# Editing an antibody Fv against an Imm1 family immunity protein

The target is an Imm1 family immunity protein from Actinokineospora inagensis.

Target sequence: MTFATAYYSRVHESVGIPLASAEELDALLVDLSTQPYPIAVQVYFEDDPTTPEFAIGVDRDHGVLYHSGRSHHGIWYSHDPTTSTAGVTEYENMDTPVEMPDSARLPLTQIRAAAAEFFHSRGDRPTSIAWREQT

Starting Fv: VH: EVQLQQSGAELVRPGASVKLSCTASGFTFTLYSMHWVKQRPEQGLEWIGRIYPRRGSTRYAPKFQDKATITADTSSNTAYLQLSSLTSEDTAVYYCTRGNSNFNPYFEYWGQGTTLTVSS VL: DIQMTQTTSSLSASLGDRVTISCRASQDIGKSLNWYQQKPDGTVKLLIYYTSRLQSGVPSRFSGSGSGTDYSLTISNLEQEDIATYFCQQSYNDLYTFGGGTKLEIK

Structure prediction before any mutation:
Amino acid sequence: MTFATAYYSRVHESVGIPLASAEELDALLVDLSTQPYPIAVQVYFEDDPTTPEFAIGVDRDHGVLYHSGRSHHGIWYSHDPTTSTAGVTEYENMDTPVEMPDSARLPLTQIRAAAAEFFHSRGDRPTSIAWREQT
Amino acid sequence: EVQLQQSGAELVRPGASVKLSCTASGFTFTLYSMHWVKQRPEQGLEWIGRIYPRRGSTRYAPKFQDKATITADTSSNTAYLQLSSLTSEDTAVYYCTRGNSNFNPYFEYWGQGTTLTVSS
Amino acid sequence: DIQMTQTTSSLSASLGDRVTISCRASQDIGKSLNWYQQKPDGTVKLLIYYTSRLQSGVPSRFSGSGSGTDYSLTISNLEQEDIATYFCQQSYNDLYTFGGGTKLEIK
């Protein structure tokens, strides 16, 4: 079974939004990119208690990724190796602000491809983008 | 409203183990990380570790790696801190606290604290 | 390992004063610095997250600033209820280290 569940709002926090395919995850990210504020969504495979923490921040034409688990302990964000931007952007998740580093921002097309990779691997850290550990 | 209710004070002997509890209400337990913090007057606040209740995964500060075991029961919305091989150094107040989410916590809500006294 | 230092362990001030509490990190923590208030009865609450952002319900007389390794909490127009110990804490990495605390007393 490739069923995953997305969480980003208290409206659906008890059951989540079911995702039957990577294409449904992608459609959700595109929909979130049209919202007037940045949003972070958590994605889990509910039948696998070892699913790493994975969050996708969407801010119009850019996004950020967070991954923690399996062979990648600690706090890991996507990384744009061509910038040294300091600062954060607040993303809404479950009616709570979550700060994600601006140095993690990548074009949304890259974020969407990486999210599909996470889905197809059932939780492995995507390899199509660079990652940086917060030490 | 968010509430974290901790178990009552404990008096235990050196060498024993103890299990402290923190029961959550007012939010969906599996979507937020739960943390434990130790306080001794001379040492201030020390982060012990966290649990992600949905998957049960934990992380500990190195000092507590062999001292503490954190668990959670999602059916009762309760996180637990088990401390083993107790010594006088474990006498402290223990707080549970909730992160702002599973993936990027600052400690928004705190329990009232549980006093642990280790005495012969 | 990221160490957080509050060199002033206690501070005495008068009602209405402006008070500044300092916190230093052992490395650049990217403004991932939070402040907590612990009342004498043991009650702890978050005041400020990400250096300068005020938590909901916290009076506007509290403010935070800093960058890199140096951070501060400022309380303007000090009130009796501000008697407490104030802790800084880094959330840059997942070890969440606290400063030693600064106890504020009103004379």
């Amino acid at each position: 079974m490739t069923f995953a569940t997305a969480y980003y709002s208290r409206v659906h926090e008890s059951v989540g939004i079911p995702l039957a395919s990577a294409e449904e995850l992608d459609a959700l990210l595109v929909d979130l990119s049209t919202q007037p504020y940045p949003i972070a969504v958590q994605v889990y495979f509910e039948d696998d208690p070892t699913t790493p923490e994975f969050a996708i921040g969407v801010d119009r034409d850019h996004g950020v990724l967070y991954h923690s688990g399996r062979s990648h302990h600690g706090i890991w964000y996507s990384h744009d190796p061509t910038t040294s931007t300091a600062g954060v952007t607040e993303y809404e998740n479950m009616d709570t602000p979550v700060e994600m580093p601006d140095s993690a921002r990548l074009p949304l097309t890259q974020i969407r491809a990486a999210a599909a990779e996470f889905f197809h691997s059932r939780g492995d850290r995507p390899t199509s983008i660079a990652w940086r550990e917060q030490t | 409203e968010v509430q974290l209710q901790q178990s009552g004070a404990e008096l235990v002997r050196p060498g024993a183990s103890v299990k402290l509890s923190c029961t959550a209400s007012g939010f969906t337990f599996t979507l937020y990380s739960m943390h434990w913090v130790k306080q001794r007057p001379e040492q201030g606040l020390e982060w012990i570790g966290r649990i992600y209740p949905r998957r049960g995964s934990t992380r500990y500060a190195p000092k507590f790696q062999d001292k503490a075991t954190i668990t959670a029961d999602t059916s009762s919305n309760t996180a637990y801190l088990q401390l083993s091989s107790l010594t006088s150094e474990d006498t402290a107040v223990y707080y549970c606290t909730r992160g702002n989410s599973n993936f990027n916590p600052y400690f928004e809500y705190w329990g009232q604290g549980t006093t642990l006294t280790v005495s012969s | 390992d990221i160490q957080m230092t509050q060199t002033t362990s206690s501070l005495s001030a008068s009602l209405g004063d402006r008070v500044t509490i300092s916190c230093r990190a052992s490395q650049d923590i990217g403004k991932s610095l939070n402040w907590y208030q612990q009342k004498p009865d043991g009650t702890v609450k978050l005041l400020i997250y990400y250096t300068s952002r005020l938590q909901s319900g916290v009076p506007s007389r509290f403010s935070g600033s800093g960058s890199g390794t140096d951070y501060s909490l400022t309380i303007s127009n000090l009130e009796q209820e501000d008697i407490a110990t104030y802790f800084c804490q880094q959330s840059y990495n997942d070890l969440y280290t606290f400063g030693g605390g600064t106890k504020l007393e009103i004379k």

All structures and outcomes here are computed predictions, not measurements.

## Round 1: VH N100Y and E108T

In CDR-H3, VH Asn100 rests against target Thr96 and hydrogen-bonds to the Pro97 backbone, while VH Glu108 grazes Thr96. (Each chain is numbered sequentially; residues not marked VH or VL are the target's.)

The variant scores far below the starting design, which remains the template, the best design so far. The model cannot place it reliably, perhaps because tyrosine is too large to reproduce asparagine's backbone bond.

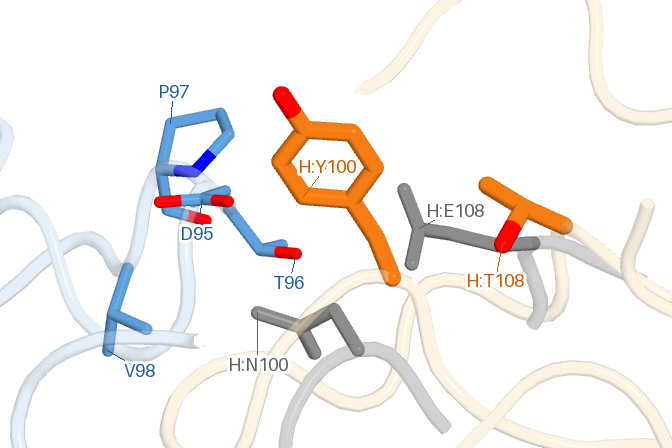
VH N100Y and E108T overlaid on the earlier pose near Thr96 and Pro97, with old side chains gray, new ones orange and target residues blue. Here and below, any dashes link polar atoms that lie close in one sampled model; the text follows the consensus of the predictions, so the two can differ.

## Round 2: VH R55L and VL Y92L

VH Arg55, in CDR-H2, forms a salt bridge with Glu53 and bonds to the Ser68 backbone. VL Tyr92, in CDR-L3, lies against Gln134 and Thr135.

This pair comes out far behind in the prediction, with no dependable binding mode. Leucine can make neither of arginine's polar interactions, a plausible cost.

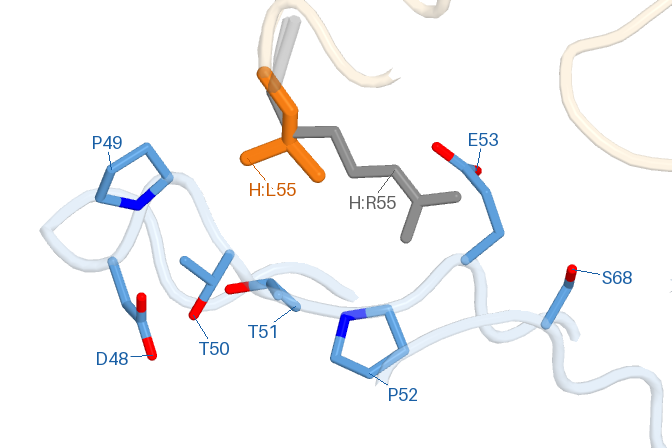
VH R55L overlaid on the earlier pose near Glu53 and Ser68.

## Round 3: VH Y52K and VL N93V

VH Tyr52, in CDR-H2, leans on Glu53. VL Asn93 brushes Ile75, Gln134 and Thr135.

By the model, the variant is much less likely to bind. Lysine might seem a natural partner for glutamate, but no trustworthy pose emerges to explain the result.

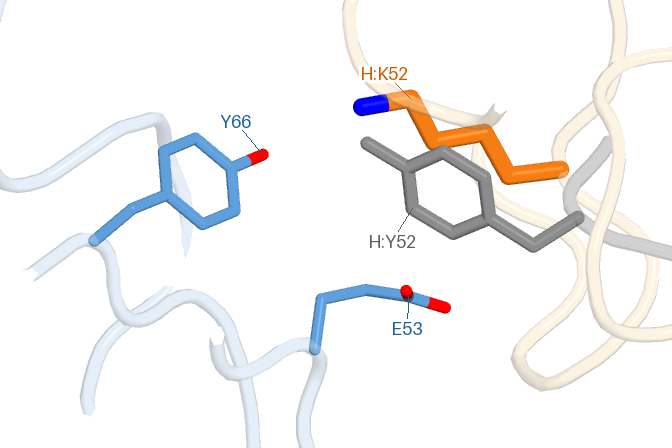
VH Y52K beside Glu53 and Tyr66.

## Round 4: VH Y52L

Leucine now replaces the VH Tyr52 ring that lies against Glu53, with no other edit.

The design scores above the template and replaces it. VH Leu52 keeps the Glu53 contact, although VH Asn104 loses its packing on Val98. A smaller nonpolar side chain may fit more comfortably, but the contacts show no clear reason.

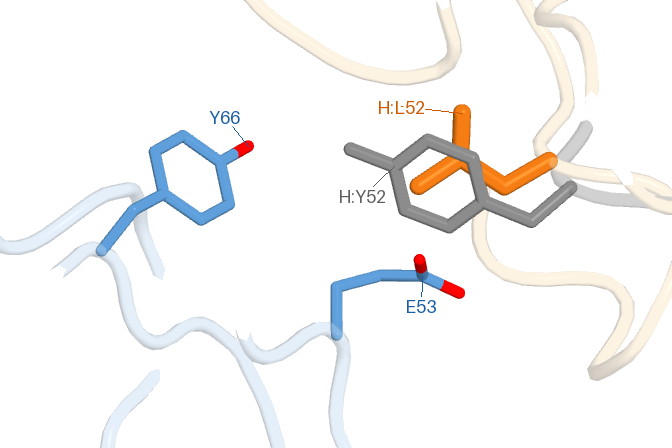
VH Y52L beside Glu53 and Tyr66.

## Round 5: VH L31W and VL S32A

VH Leu31, in CDR-H1, sits against Tyr7 and Glu13. VL Ser32, in CDR-L1, hydrogen-bonds to Glu99.

The prediction puts this variant far behind and leaves its position uncertain. Tryptophan may crowd the site, and alanine lacks serine's bonding hydroxyl; either could be responsible.

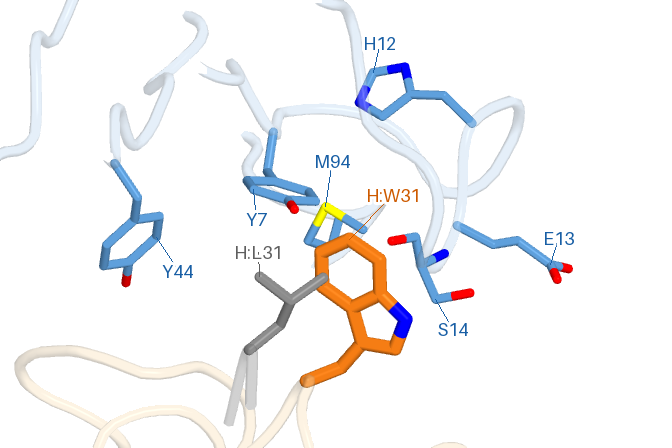
VH L31W near Tyr7, Glu13 and Met94.

## Round 6: VH F27R and F103Y

VH Phe27 only skims Glu13. VH Phe103, in CDR-H3, nestles among Gln42, Ala55, Tyr66, Asn93, Val98 and Met100.

Together the edits score below the template. VH Arg27 finds no lasting partner, VH Tyr103 loses Asn93, and VH Thr28 and VH Tyr32 each give up a Glu13 contact. The added hydroxyl may suit this largely nonpolar pocket poorly, or CDR-H1 may be disturbed.

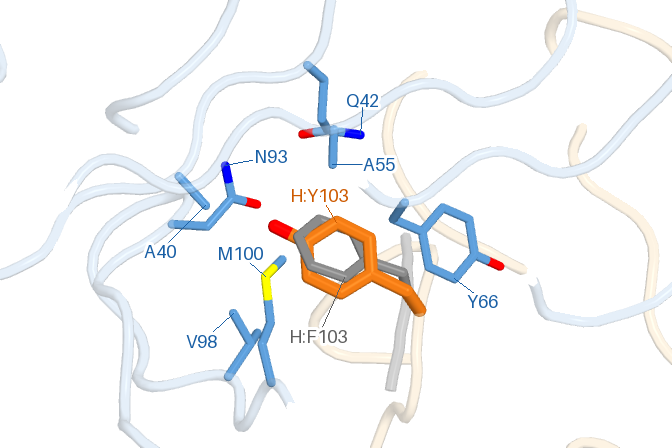
VH F103Y among Gln42, Ala55, Tyr66 and Val98.

## Round 7: VH S101N and VL Y92H

VH Ser101 lightly touches Asn93 and Val98, and VL Tyr92 now makes only glancing contact with Gln134.

The variant comes out ahead in the prediction, and both edits enter the template. VH Asn101 packs against Val98, while VL His92 bonds to Gln134 through its own backbone. Firming up either loose contact could explain the gain.

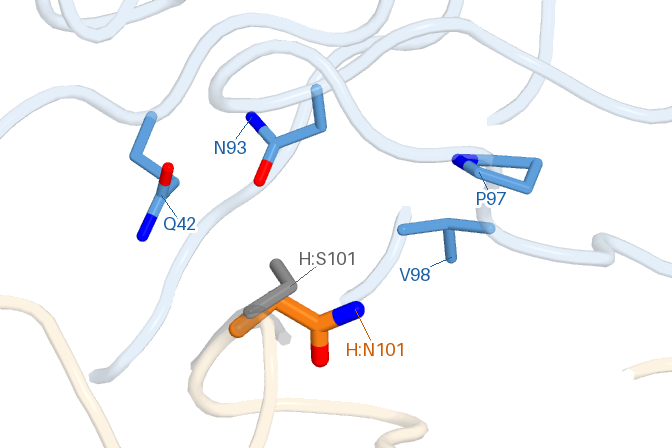
VH S101N near Asn93 and Val98.

## Round 8: VH T30N and N100T

VH Thr30 has no consistent target contact. VH Asn100 bonds to Thr96, to the Pro97 backbone and, through its own backbone, to Arg10.

The result scores far below the template. Neither new residue holds the target, and VH Asn104 loses its bond to the Glu99 backbone. Threonine is probably too short to stand in for the amide.

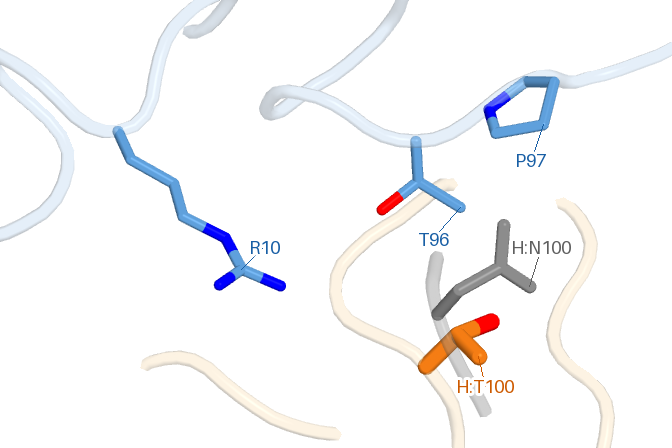
VH N100T near Arg10, Thr96 and Pro97.

## Round 9: VH R55K

VH Arg55 rests on Thr50, pairs with Glu53 and bonds to the Ser68 backbone. Lysine preserves its charge.

This design is far less likely to bind, by the model. VH Lys55 keeps only the Ser68 bond. Charge alone appears insufficient: arginine's broad guanidinium group probably lets it reach several partners at once.

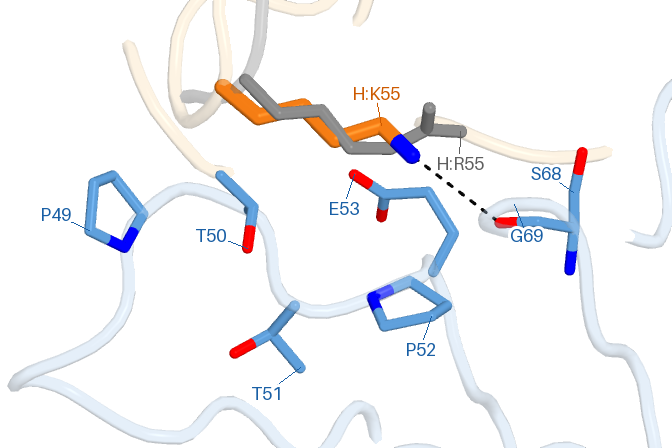
VH R55K near Thr50, Glu53 and Ser68.

## Round 10: VH L31G and N101S

These edits remove the VH Leu31 side chain from Tyr7 and Glu13 and return VH Asn101, which contacts Val98, to serine.

The variant falls behind in the prediction. VH Gly31 merely grazes Glu13 and Met94, and VH Ser101 does the same at Asn93 and Val98. A new salt bridge from VH Arg50 to Glu53 apparently cannot offset the looser packing.

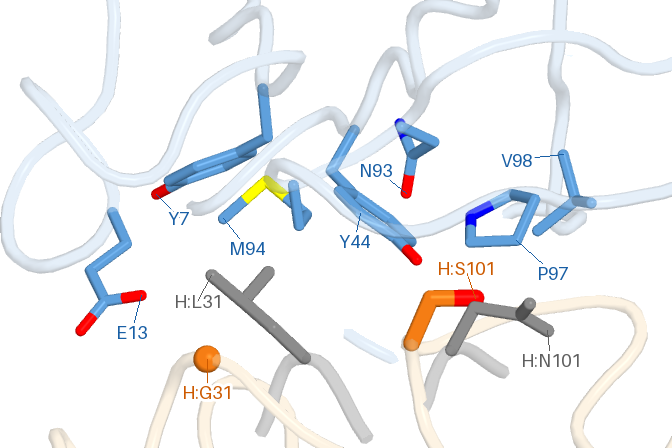
VH L31G and N101S near Tyr7, Glu13 and Val98.

## Round 11: VH L31M and L52T

VH Leu31 covers Tyr7 and Glu13, while VH Leu52 meets Glu53.

With both replaced, the design scores below the template. VH Met31 retains its partners and adds Met94, but VH Thr52 scarcely reaches Glu53. The shorter threonine is a likely cause, though it is not tested alone.

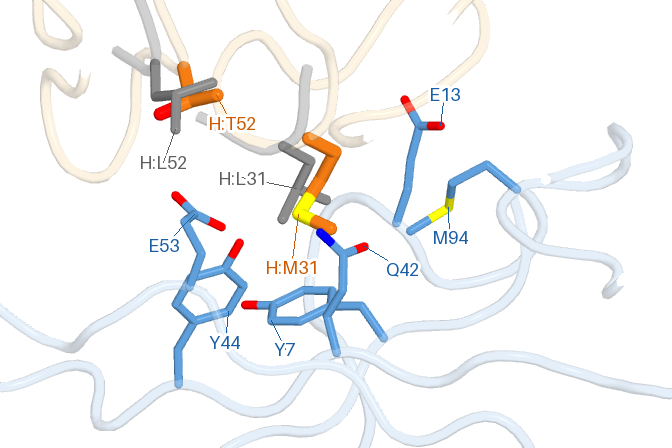
VH L31M and L52T near Tyr7, Glu13, Glu53 and Met94.

## Round 12: VH N104Q and VL K31S

VH Asn104, in CDR-H3, bonds to the Glu99 backbone. VL Lys31, in CDR-L1, makes only faint contact with the same residue.

The model rates this variant more likely to bind, and it becomes the template. VH Gln104 gives up the backbone bond and only brushes the target. VL Ser31 takes over a Glu99 hydrogen bond from VL Ser32, VL Gln27 bonds to the Thr135 backbone, and VL His92 packs against Gln134. The pair may let VL seat more closely.

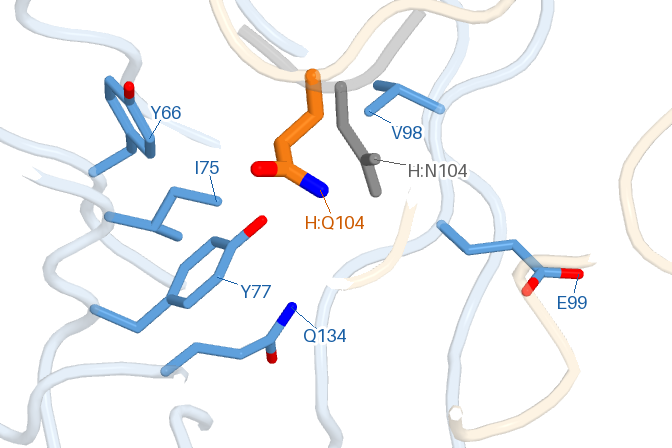
VH N104Q near Ile75, Tyr77, Val98 and Glu99.

## Round 13: VH L31I and F103L

VH Leu31 touches Tyr7 and Glu13. VH Phe103 fills the pocket around Ala55 and Val98, and its backbone bonds to Tyr66.

The pair scores far below the template. VH Ile31 trades Glu13 for Tyr44, and VH Leu103 keeps the pocket contacts but loses the Tyr66 bond. Bonds to Ser68 and Gln134 also disappear, suggesting that shape matters here as well as hydrophobicity.

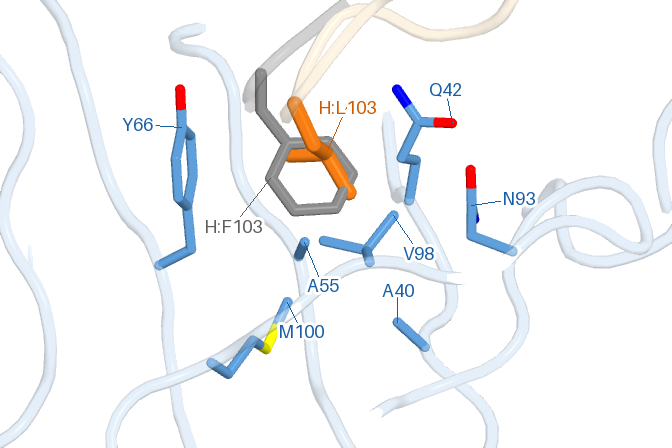
VH F103L among Gln42, Ala55, Tyr66 and Val98.

## Round 14: VH Y32F and L52I

VH Tyr32, in CDR-H1, hydrogen-bonds to Arg10 and Glu13. VH Leu52 lies against Glu53.

The variant lands far behind in the prediction. VH Ile52 still meets Glu53, but VH Phe32 only packs, against Glu13 and Met94, and VH Thr28 also loses its Glu13 bonds. The missing hydroxyl probably unravels this polar network, although isoleucine may contribute.

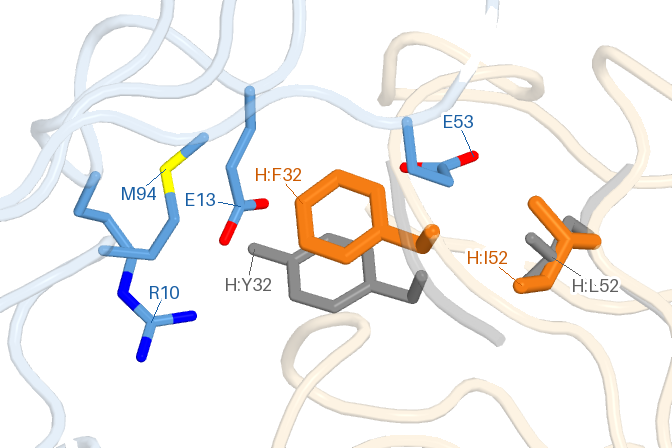
VH Y32F and L52I near Arg10, Glu13, Glu53 and Met94.

## Round 15: VH N100R and VL H92Y

VH Asn100 bonds to Thr96 and the Pro97 backbone, while VL His92 holds Gln134.

By the model, this combination is less likely to bind. VL Tyr92 keeps Gln134 and adds Thr135, but VH Arg100 touches Thr96 and Pro97 without bonding. The pose shifts and CDR-H1 loosens from Glu13, perhaps to accommodate the long arginine.

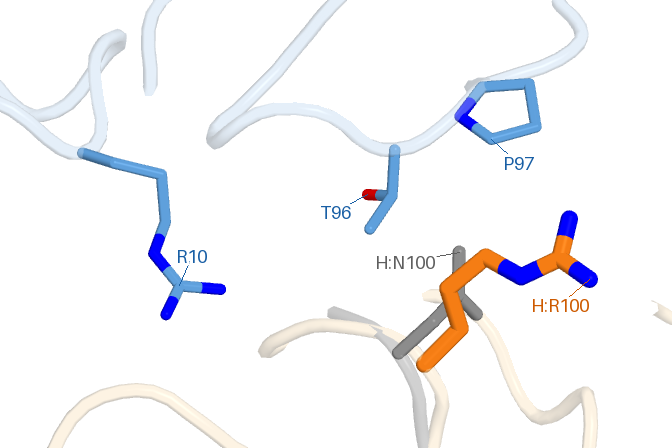
VH N100R near Arg10, Thr96 and Pro97.

## Round 16: VH R98Q and N100H

VH Arg98 sits close to the similarly charged Arg10, and VH Asn100 engages Thr96 and Pro97.

The design scores well below the template, a large drop. VH Gln98 has no stable contact, VH His100 keeps only the Pro97 bond, and VH Arg55 loses its salt bridge. Any relief from charge repulsion seems outweighed by these losses.

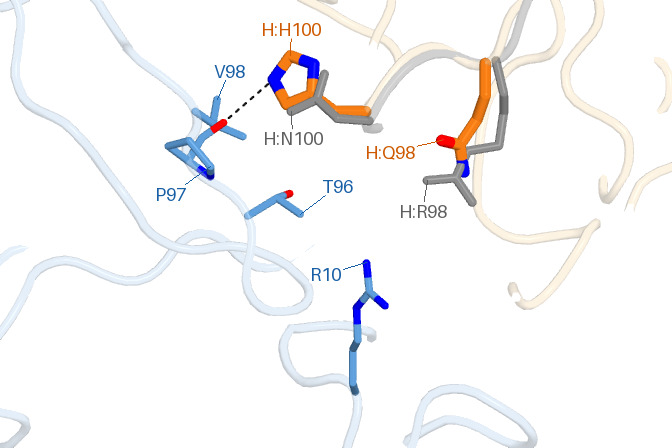
VH N100H and R98Q near Arg10, Thr96 and Pro97.

## Round 17: VH L31G and N100K

The edits replace VH Leu31, against Tyr7 and Glu13, and VH Asn100, bonded to Thr96 and Pro97.

This variant comes out behind in the prediction. VH Gly31 hardly touches Glu13. VH Lys100 rests on Thr96 and bonds to Arg10 through its backbone, but lacks the amide's bonds. Both sites plausibly contribute.

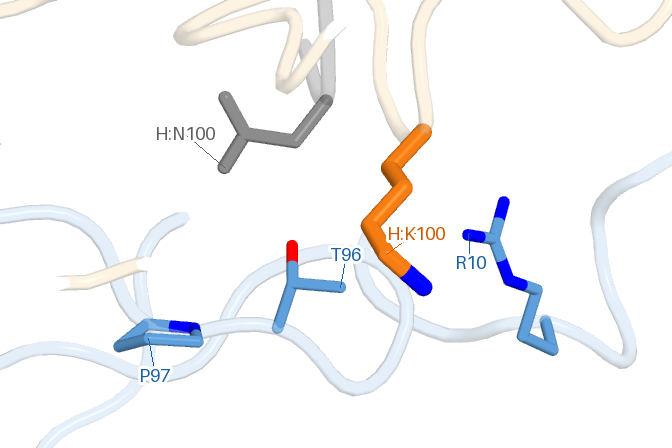
VH N100K near Arg10, Thr96 and Pro97.

## The resulting design

The best design is the round 12 template, carrying VH Y52L, S101N and N104Q with VL K31S and Y92H. It scores far above the start, and its interface is predicted with confidence.

Final Fv: VH: EVQLQQSGAELVRPGASVKLSCTASGFTFTLYSMHWVKQRPEQGLEWIGRILPRRGSTRYAPKFQDKATITADTSSNTAYLQLSSLTSEDTAVYYCTRGNNNFQPYFEYWGQGTTLTVSS VL: DIQMTQTTSSLSASLGDRVTISCRASQDIGSSLNWYQQKPDGTVKLLIYYTSRLQSGVPSRFSGSGSGTDYSLTISNLEQEDIATYFCQQSHNDLYTFGGGTKLEIK

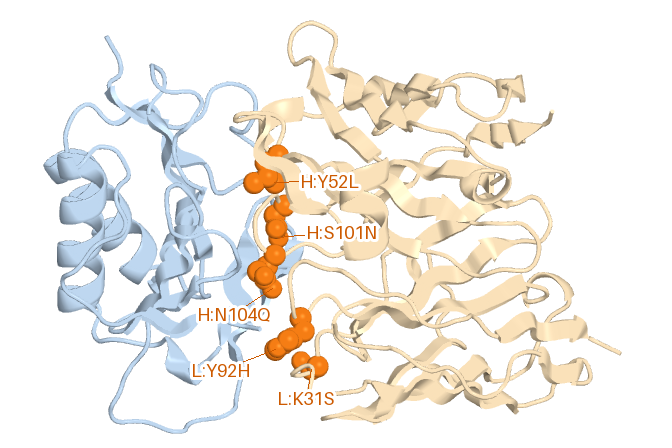
The final complex, with the target pale blue, the Fv pale orange and side chains changed from the start as orange spheres.

## What this target wants from a binder

The predictions favor a CDR-H3 that combines packing with compact polar groups: VH Phe103 in the pocket lined by Ala55, Tyr66 and Val98, VH Asn100 bonding to Thr96 and Pro97, and VH Asn102 bonding to Gln42, Tyr44 and Glu53. Every variant replacing VH Asn100 or VH Phe103 falls behind, though each carries a second edit.

The clearest evidence comes from single edits near Glu53, where the model prefers arginine to lysine at VH 55 and leucine to tyrosine at VH 52. Near Glu13, it favors designs that keep VH Leu31 for packing and VH Thr28 and VH Tyr32 for hydrogen bonds. In VL, the best design offers a small hydroxyl, VL Ser31, to Glu99 and places VL His92 against Gln134.

The predictions argue against removing bonding groups, making large size changes at VH 31, and assuming that similar side chains are interchangeable.